# Substitutions in a nanobody designed against a PABC domain-containing protein

The target was a PABC domain-containing protein from Mesangiospermae.

Target sequence: MDNNNMPLPIGALASNLANTSPEQQRTMLGENLYPLVEKLEVESAAKVTGILLEMDQTEVLHLLASPEALEAKVAEAIDVLRSVAVGGAAEQLASLNLS

Starting nanobody binder, numbered sequentially along the chain: EVQLVESGGGLVQPGGSLRLSCAASGFAFRFSDLSWVRQAPGKGLEWVATIKAERGKTDYVDSVKGRFTISRDNAKKSLYLQMNSLRAEDTAVYYCAKESYVSDDIDSRGQGTLVTVSS

The two are predicted to dock like this:
């Protein structure tokens, strides 16, 4: 039962996830995360959101429910992105094993 | 499971055009940076073009600028490469690729589609 004018509460989101494929679940979680991430990081919001979506679904739901947790995790993701952008070939080679 | 399936390759004369397509599944396509890479016979992989998830920003290797256009359709989870003014040196297997979120490295690619440019 959606209100077209409002973001879904966490309970409604969890209910919608139960009836979707894993790919659709990841997409739904991403669409809810993205505007929150964008408030914290305008330039790399899509990339940061992609990083956060690699975590377990339970952890992602926690981020959606906790602004402090989200801010901390976004800061971590930004630090990783900056490290790769500045780092040389050795750091890029190390990151190959993570994804 | 990440899947990337390329199509649209074939034989074309110099100066001709082809449009490559890539159907993607198994990942959050909307939030992924995507690339075309190619491998000419007997050579290593060459990066061709990237389209970013953020605002659809594009970048190209110099040798294809002005001739190739990368695009994406997030609703169809599809990536495209429009290739115009084709040259013999464009002959290669073209791969659709998903970039790592944390680097510019490729973390997944398809099986490829062969483009042959020959008279």
């Amino acid at each position: 039962m959606d209100n077209n004018n409002m973001p879904l509460p966490i309970g409604a989101l969890a209910s919608n996830l139960a009836n979707t494929s894993p790919e659709q679940q990841r997409t739904m979680l991403g669409e809810n995360l993205y505007p929150l991430v964008e408030k914290l990081e305008v330039e790399s919001a899509a990339k940061v959101t992609g990083i956060l979506l690699e975590m377990d679904q339970t952890e992602v739901l926690h981020l959606l429910a906790s602004p402090e947790a989200l801010e901390a995790k976004v800061a971590e993701a930004i630090d990783v992105l900056r490290s790769v952008a500045v780092g040389g070939a050795a750091e890029q080679l190390a990151s190959l094993n993570l994804s | 499971e990440v899947q990337l399936v390329e199509s649209g390759g074939g034989l074309v004369q110099p100066g001709g055009s082809l449009r490559l397509s890539c159907a993607a599944s198994g990942f959050a396509f909307r939030f992924s940076d995507l690339s075309w890479v190619r491998q000419a016979p007997g050579k290593g992989l060459e990066w061709v073009a990237t389209i970013k998830a953020e605002r659809g920003k594009t970048d190209y290797v110099d040798s294809v600028k002005g001739r190739f256009t990368i695009s994406r359709d997030n609703a169809k989870k599809s990536l495209y490469l429009q290739m115009n003014s084709l040259r013999a040196e464009d002959t290669a297997v073209y791969y659709c690729a998903k970039e790592s979120y944390v680097s510019d490295d490729i973390d997944s690619r398809g099986q490829g589609t062969l483009v042959t440019v020959s008279s």

All structures and binding effects described here were computed, and would require experiments to confirm them.

## CDR1 position 31 and the flanks of CDR3

Trial 1 made F31M in CDR1, where Phe31 lay against target Gly30, Glu31, Tyr34, Ala46, Thr49 and Leu53. The substitution was computed to be strongly unfavorable. No reliable binding pose emerged, suggesting that a flexible methionine could not replace the flat ring in this pocket between helices.

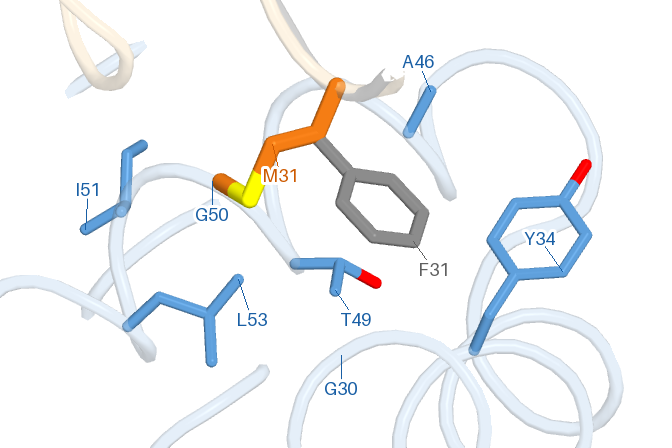
F31M overlaid on the earlier pose near target Tyr34, Ala46, Thr49 and Leu53, with the old side chain gray, the new one orange and target residues blue. Each close-up shows one of several predicted models, with close polar atoms joined by dashes; the discussion ignores those that don't recur across predictions.

Trial 2 introduced E99L in CDR3, where Glu99 had no consistent contact with the target. The modelled interface improved, and this variant became the baseline. Leu99 made no steady contact either, but binder Asp104 gained a salt bridge to target Lys47. The benefit was probably indirect, perhaps through a change in how the loop sat.

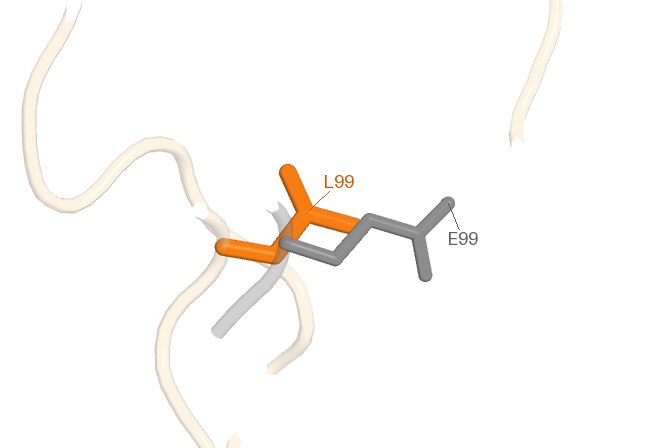
E99L, with no target residue near enough to be drawn.

Trial 3 tested F31H/D104Y, replacing the ring in the pocket beside target Tyr34 and the aspartate paired with target Lys47. The pair was expected to reduce affinity sharply. The binder could not be placed with confidence. Burying a more polar ring and losing a salt bridge were both plausible costs, but their shares could not be separated.

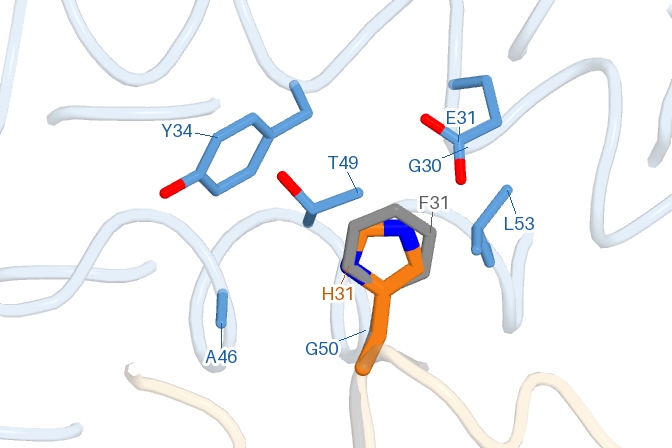
F31H overlaid on the earlier pose, with target Gly30, Tyr34, Ala46 and Leu53.

Trial 4 made I106D at a CDR3 residue that touched Leu98, near the target's C-terminus. The variant was inferior by the score. Asp106 had no stable partner, and the binder shifted. Its Ser100 gained a hydrogen bond to target Glu54, its Tyr101 traded target Gly50 and Glu54 for Lys47 and Val84, and its Val102 lost target Ile51. A charge in place of a hydrophobic contact may have unsettled the loop.

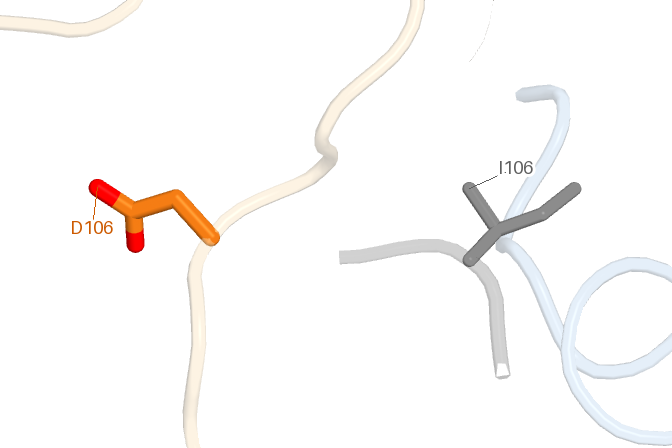
I106D, with the old binder overlaid on the new pose and no target residue near enough to be drawn.

Trial 5 introduced D104I at the aspartate that bridged to target Lys47. This was expected to hurt binding. Ile104 rested against target Gln92 instead, a contact that apparently did not make up for the lost charge pair.

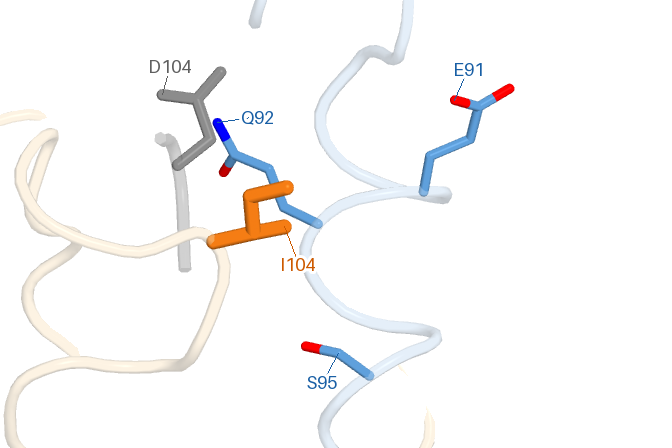
D104I near target Glu91, Gln92 and Ser95, with the old binder overlaid on the new pose.

## The three loops along the target helices

Trial 6 tested F31H/E54L. Binder Phe31 filled the pocket, while Glu54 of CDR2 hydrogen-bonded to target Tyr34 and the Ala46 backbone, touched Ala46, and lay near the like charge of target Glu38. The modelled interface deteriorated severely, leaving no dependable pose. Both variants carrying His31 fared this way, which cast suspicion on that substitution, although it was never tested alone.

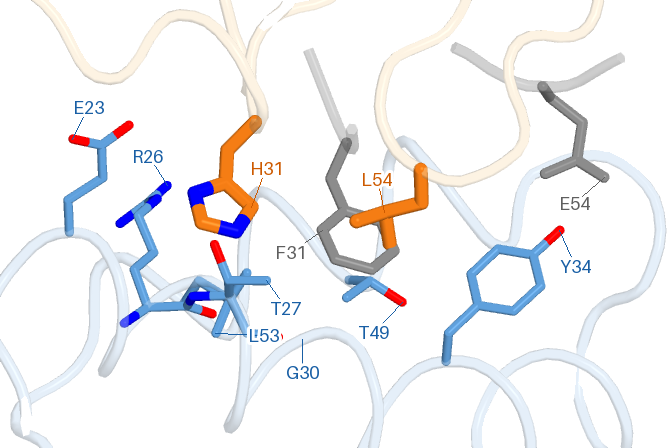
F31H/E54L, with target Arg26, Gly30, Tyr34, Thr49 and Leu53.

Trial 7 made R55K/Y101L. Arg55 of CDR2 only grazed target Val42, whereas Tyr101 of CDR3 lay across target Gly50, Ile51 and Glu54. The pair was computed to be roughly neutral, and the baseline was retained. Lys55 made no steady contact, and Leu101 touched the same residues as the tyrosine, suggesting that this surface did not require an aromatic ring.

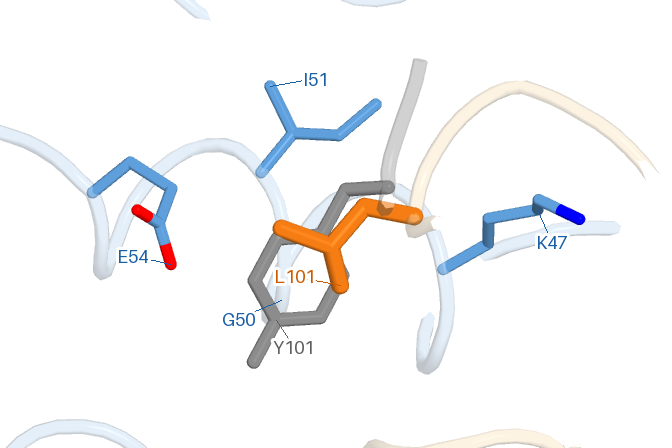
Y101L beside target Lys47, Gly50, Ile51 and Glu54.

Trial 8 introduced R30K/R55F. Arg30 of CDR1 lay against target Glu31 and formed a salt bridge with it, while binder Arg55 brushed target Val42. The variant was expected to reduce affinity. Phe55 still scarcely reached Val42, and Lys30 no longer engaged the target. The lost bridge was the likelier cause, since lysine keeps the charge but lacks the reach and forked hydrogen-bonding group of arginine.

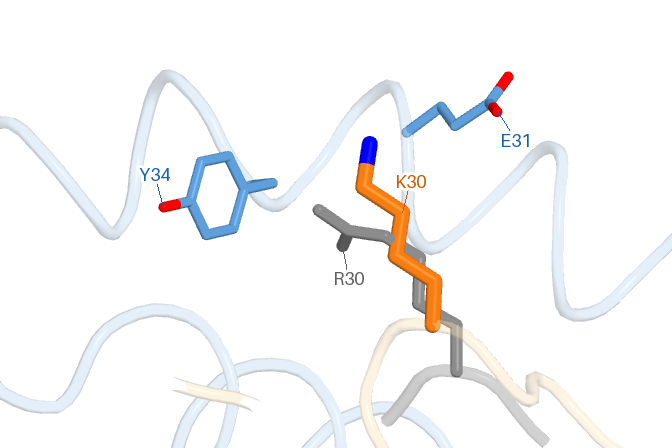
R30K beside target Glu31 and Tyr34.

Trial 9 made D33I in CDR1, where Asp33 formed a salt bridge with target Lys47. The substitution was computed to be unfavorable. Ile33 still touched the lysine but could not pair with its charge, implying that the carboxylate mattered more than contact alone.

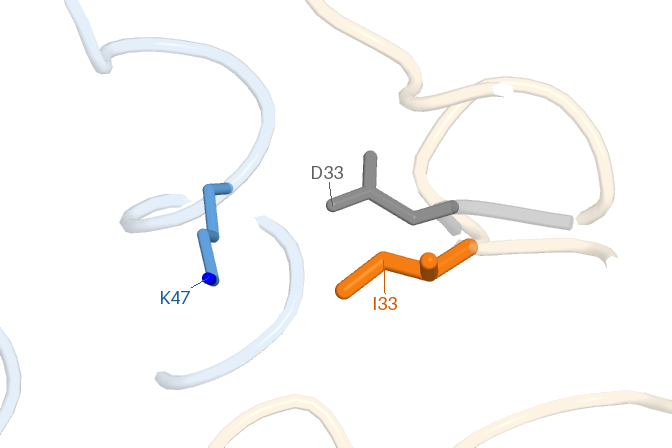
D33I beside target Lys47.

Trial 10 tested D33R/E54W, altering the same partner of target Lys47 and the glutamate next to target Tyr34 and Ala46. The variant was far inferior by the score, and no credible pose was found. Arg33 would probably have repelled the lysine, and the bulky Trp54 may have crowded the start of the neighbouring target helix.

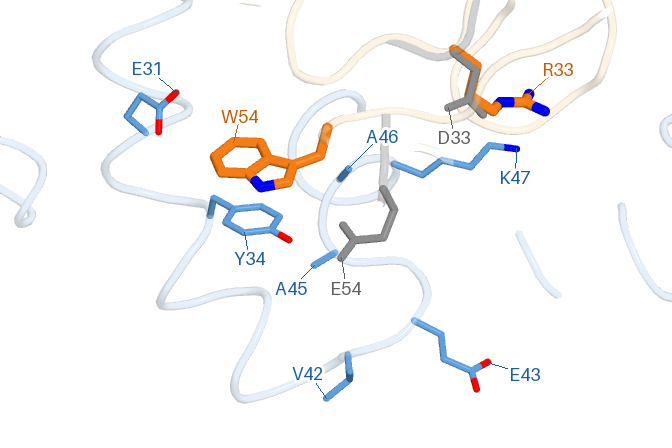
D33R/E54W overlaid on the earlier pose, with target Tyr34, Glu43, Ala46 and Lys47.

Trial 11 introduced R30Y/D33Q at the CDR1 residues that bridged to target Glu31 and Lys47, respectively. This was expected to hurt binding greatly. The binder's placement became uncertain, plausibly because neutral side chains could preserve neither of the charge pairs flanking its Phe31.

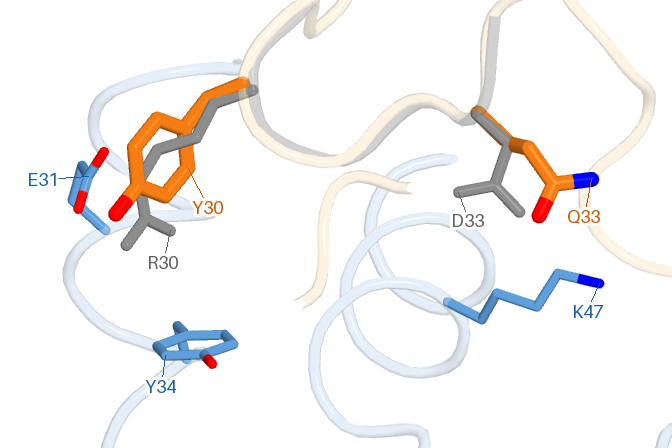
R30Y/D33Q overlaid on the earlier pose, with target Glu31, Tyr34 and Lys47.

## The surface around target Gly50 and Arg26

Trial 12 made Y101W at the tyrosine lying over target Gly50, Ile51 and Glu54. The substitution was computed to be unfavorable. Trp101 kept those contacts and added a hydrogen bond to target Glu54, so the contacts did not explain the result.

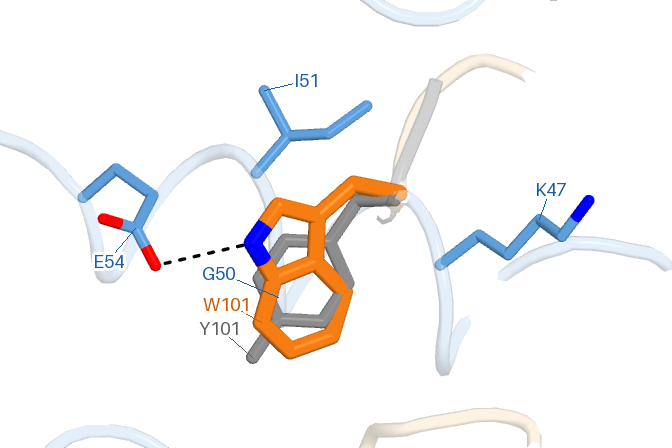
Y101W beside target Lys47, Gly50, Ile51 and Glu54.

Trial 13 tested S32Y/Y101N. Ser32 of CDR1 had no consistent partner, and binder Tyr101 covered target Gly50, Ile51 and Glu54. The pair was expected to enhance affinity and joined E99L in the baseline. Tyr32 lay against target Gly50 and Glu54, hydrogen-bonding to the glycine backbone and to the glutamate. Asn101 touched target Lys47 and Ile51 and hydrogen-bonded to the Lys47 backbone. Binder Ala28 also reached target Thr27, although binder Asp107 came near the like charge of target Glu54. Glycine leaves a flat patch on a helix, and the smaller Asn101 may have freed it for a better-placed ring, but neither substitution was tested alone.

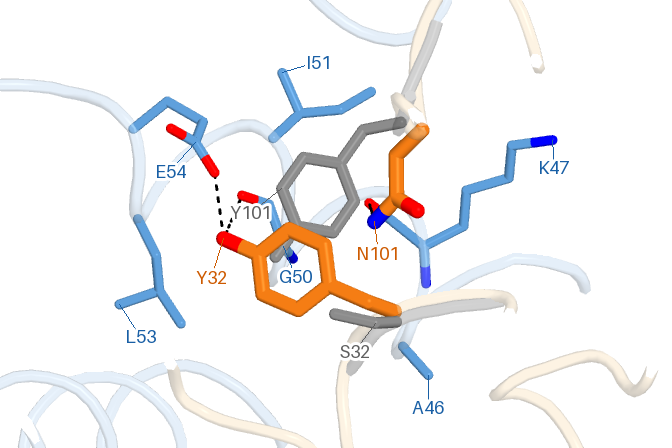
S32Y/Y101N, with target Lys47, Gly50, Ile51 and Glu54.

Trial 14 introduced A28V in CDR1, where Ala28 sat against target Arg26 and Thr27. The modelled interface deteriorated. Val28 kept both contacts and reached target Leu53, but binder Phe31, Tyr32 and Glu54 lost their packing against target Glu31, Glu54 and Ala46, respectively. The branched side chain may have acted as a wedge that loosened the fit elsewhere.

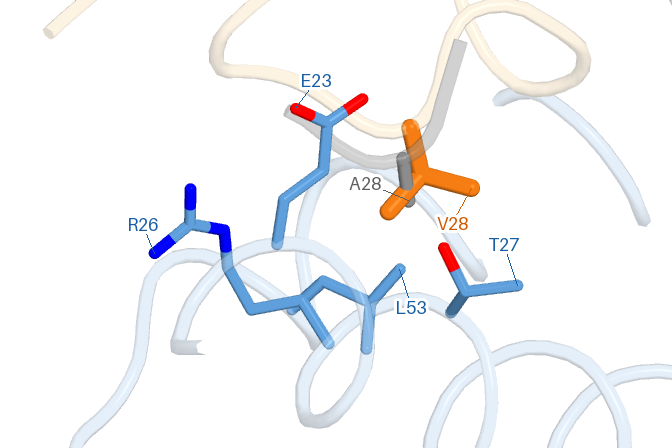
A28V near target Glu23, Arg26, Thr27 and Leu53.

## The start of the helix bearing target Lys47

Trial 15 made E54D/D105E. In this baseline, binder Glu54 touched target Glu43 and Ala46 and hydrogen-bonded to the Ala46 backbone, while Asp105 of CDR3 had no steady contact. The variant was superior by the score, and both substitutions were carried forward. Asp54 nestled against target Ser44 and Ala46 and hydrogen-bonded to the backbone of Ala45, Ala46 and Lys47. Glu105 remained unengaged. Binder Lys77 lost its packing against target Glu23, and binder Asp107 was no longer close to target Glu54. The first turn of a helix exposes backbone NH groups that a short carboxylate can cap, making Asp54 the likelier contributor, though Glu105 could not be excluded.

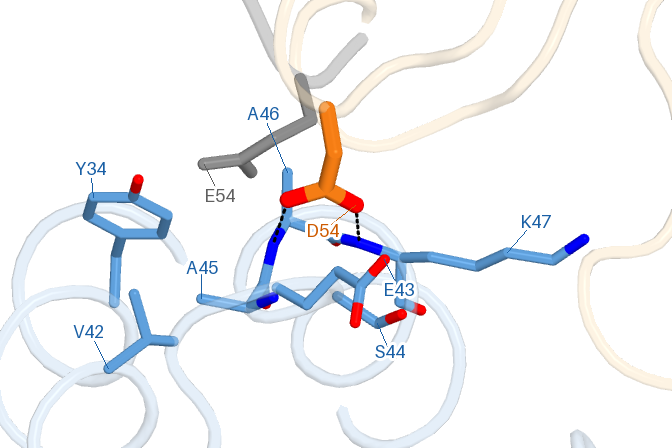
E54D near target Glu43, Ser44, Ala45, Ala46 and Lys47.

Trial 16 tested R30S/N101W. Binder Arg30 bridged to target Glu31 and touched Tyr34, while binder Asn101 contacted target Lys47 and Ile51 and bonded to the Lys47 backbone. The pair was expected to reduce affinity markedly. The pose shifted and Ser30 had no stable contact. Trp101 made a backbone hydrogen bond with target Lys47 and lay against Ile51, Val80, Leu81 and Leu93, the last of which binder Val102 also reached. Meanwhile, binder Ala28, Phe31 and Tyr32 lost packing against target Thr27, Glu31 and Gly50, respectively. The added hydrophobic contact apparently did not compensate for a loosened CDR1.

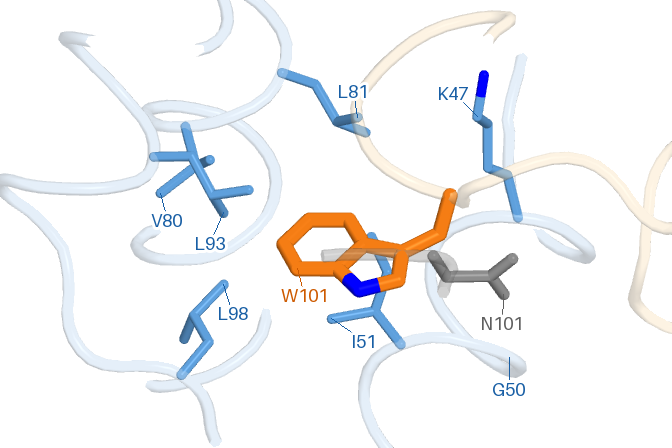
N101W near target Lys47, Ile51, Val80, Leu81 and Leu93.

Trial 17 introduced D54G at the aspartate bonded to the backbone of target Ala45, Ala46 and Lys47. The substitution was computed to be unfavorable. Gly54 only grazed Ala46 and the hydrogen bonds were gone, supporting the inference that capping this helix was useful.

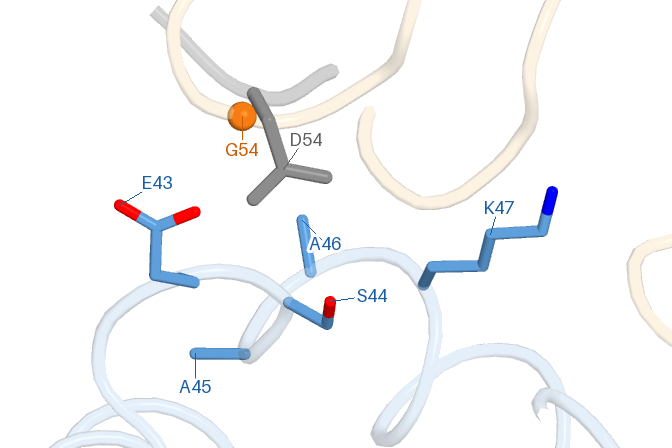
D54G near target Ser44, Ala45, Ala46 and Lys47.

## The interface as a whole

The best design was that of trial 15, carrying S32Y/E54D/E99L/Y101N/D105E. It was far superior to the starting design by the score, and its interface was predicted with confidence.

Final sequence: EVQLVESGGGLVQPGGSLRLSCAASGFAFRFYDLSWVRQAPGKGLEWVATIKADRGKTDYVDSVKGRFTISRDNAKKSLYLQMNSLRAEDTAVYYCAKLSNVSDEIDSRGQGTLVTVSS

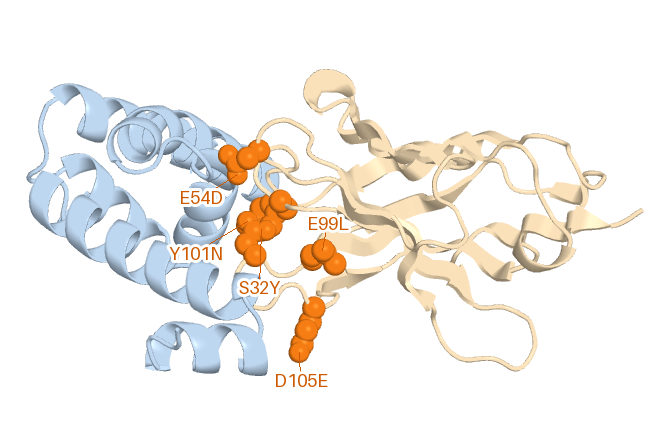
The whole final complex, with the target pale blue, the binder pale orange and side chains that differ from the start as orange spheres.

The predictions favored a binder anchored by aromatic rings in CDR1, with Phe31 in the pocket lined by target Tyr34, Ala46, Thr49 and Leu53. They also favored Tyr32 over target Gly50 when paired with a compact Asn101. Around this core they preferred complementary charges: Arg30 for target Glu31, and Asp33 and Asp104 for target Lys47. A short acidic side chain at binder position 54 suited the exposed backbone of target Ala45 to Lys47, and binder Leu99 appeared to help indirectly. Binder Gly26 and Lys77 contacted target Glu23, and binder Val102 touched target Ile51, but these positions were not varied.

The predictions disfavored variants that replaced Phe31, broke those salt bridges, enlarged Ala28 to valine, or placed glycine at binder position 54, tryptophan at 101 or aspartate at 106. Larger side chains that gained contacts of their own were not favored when CDR1 lost its close fit.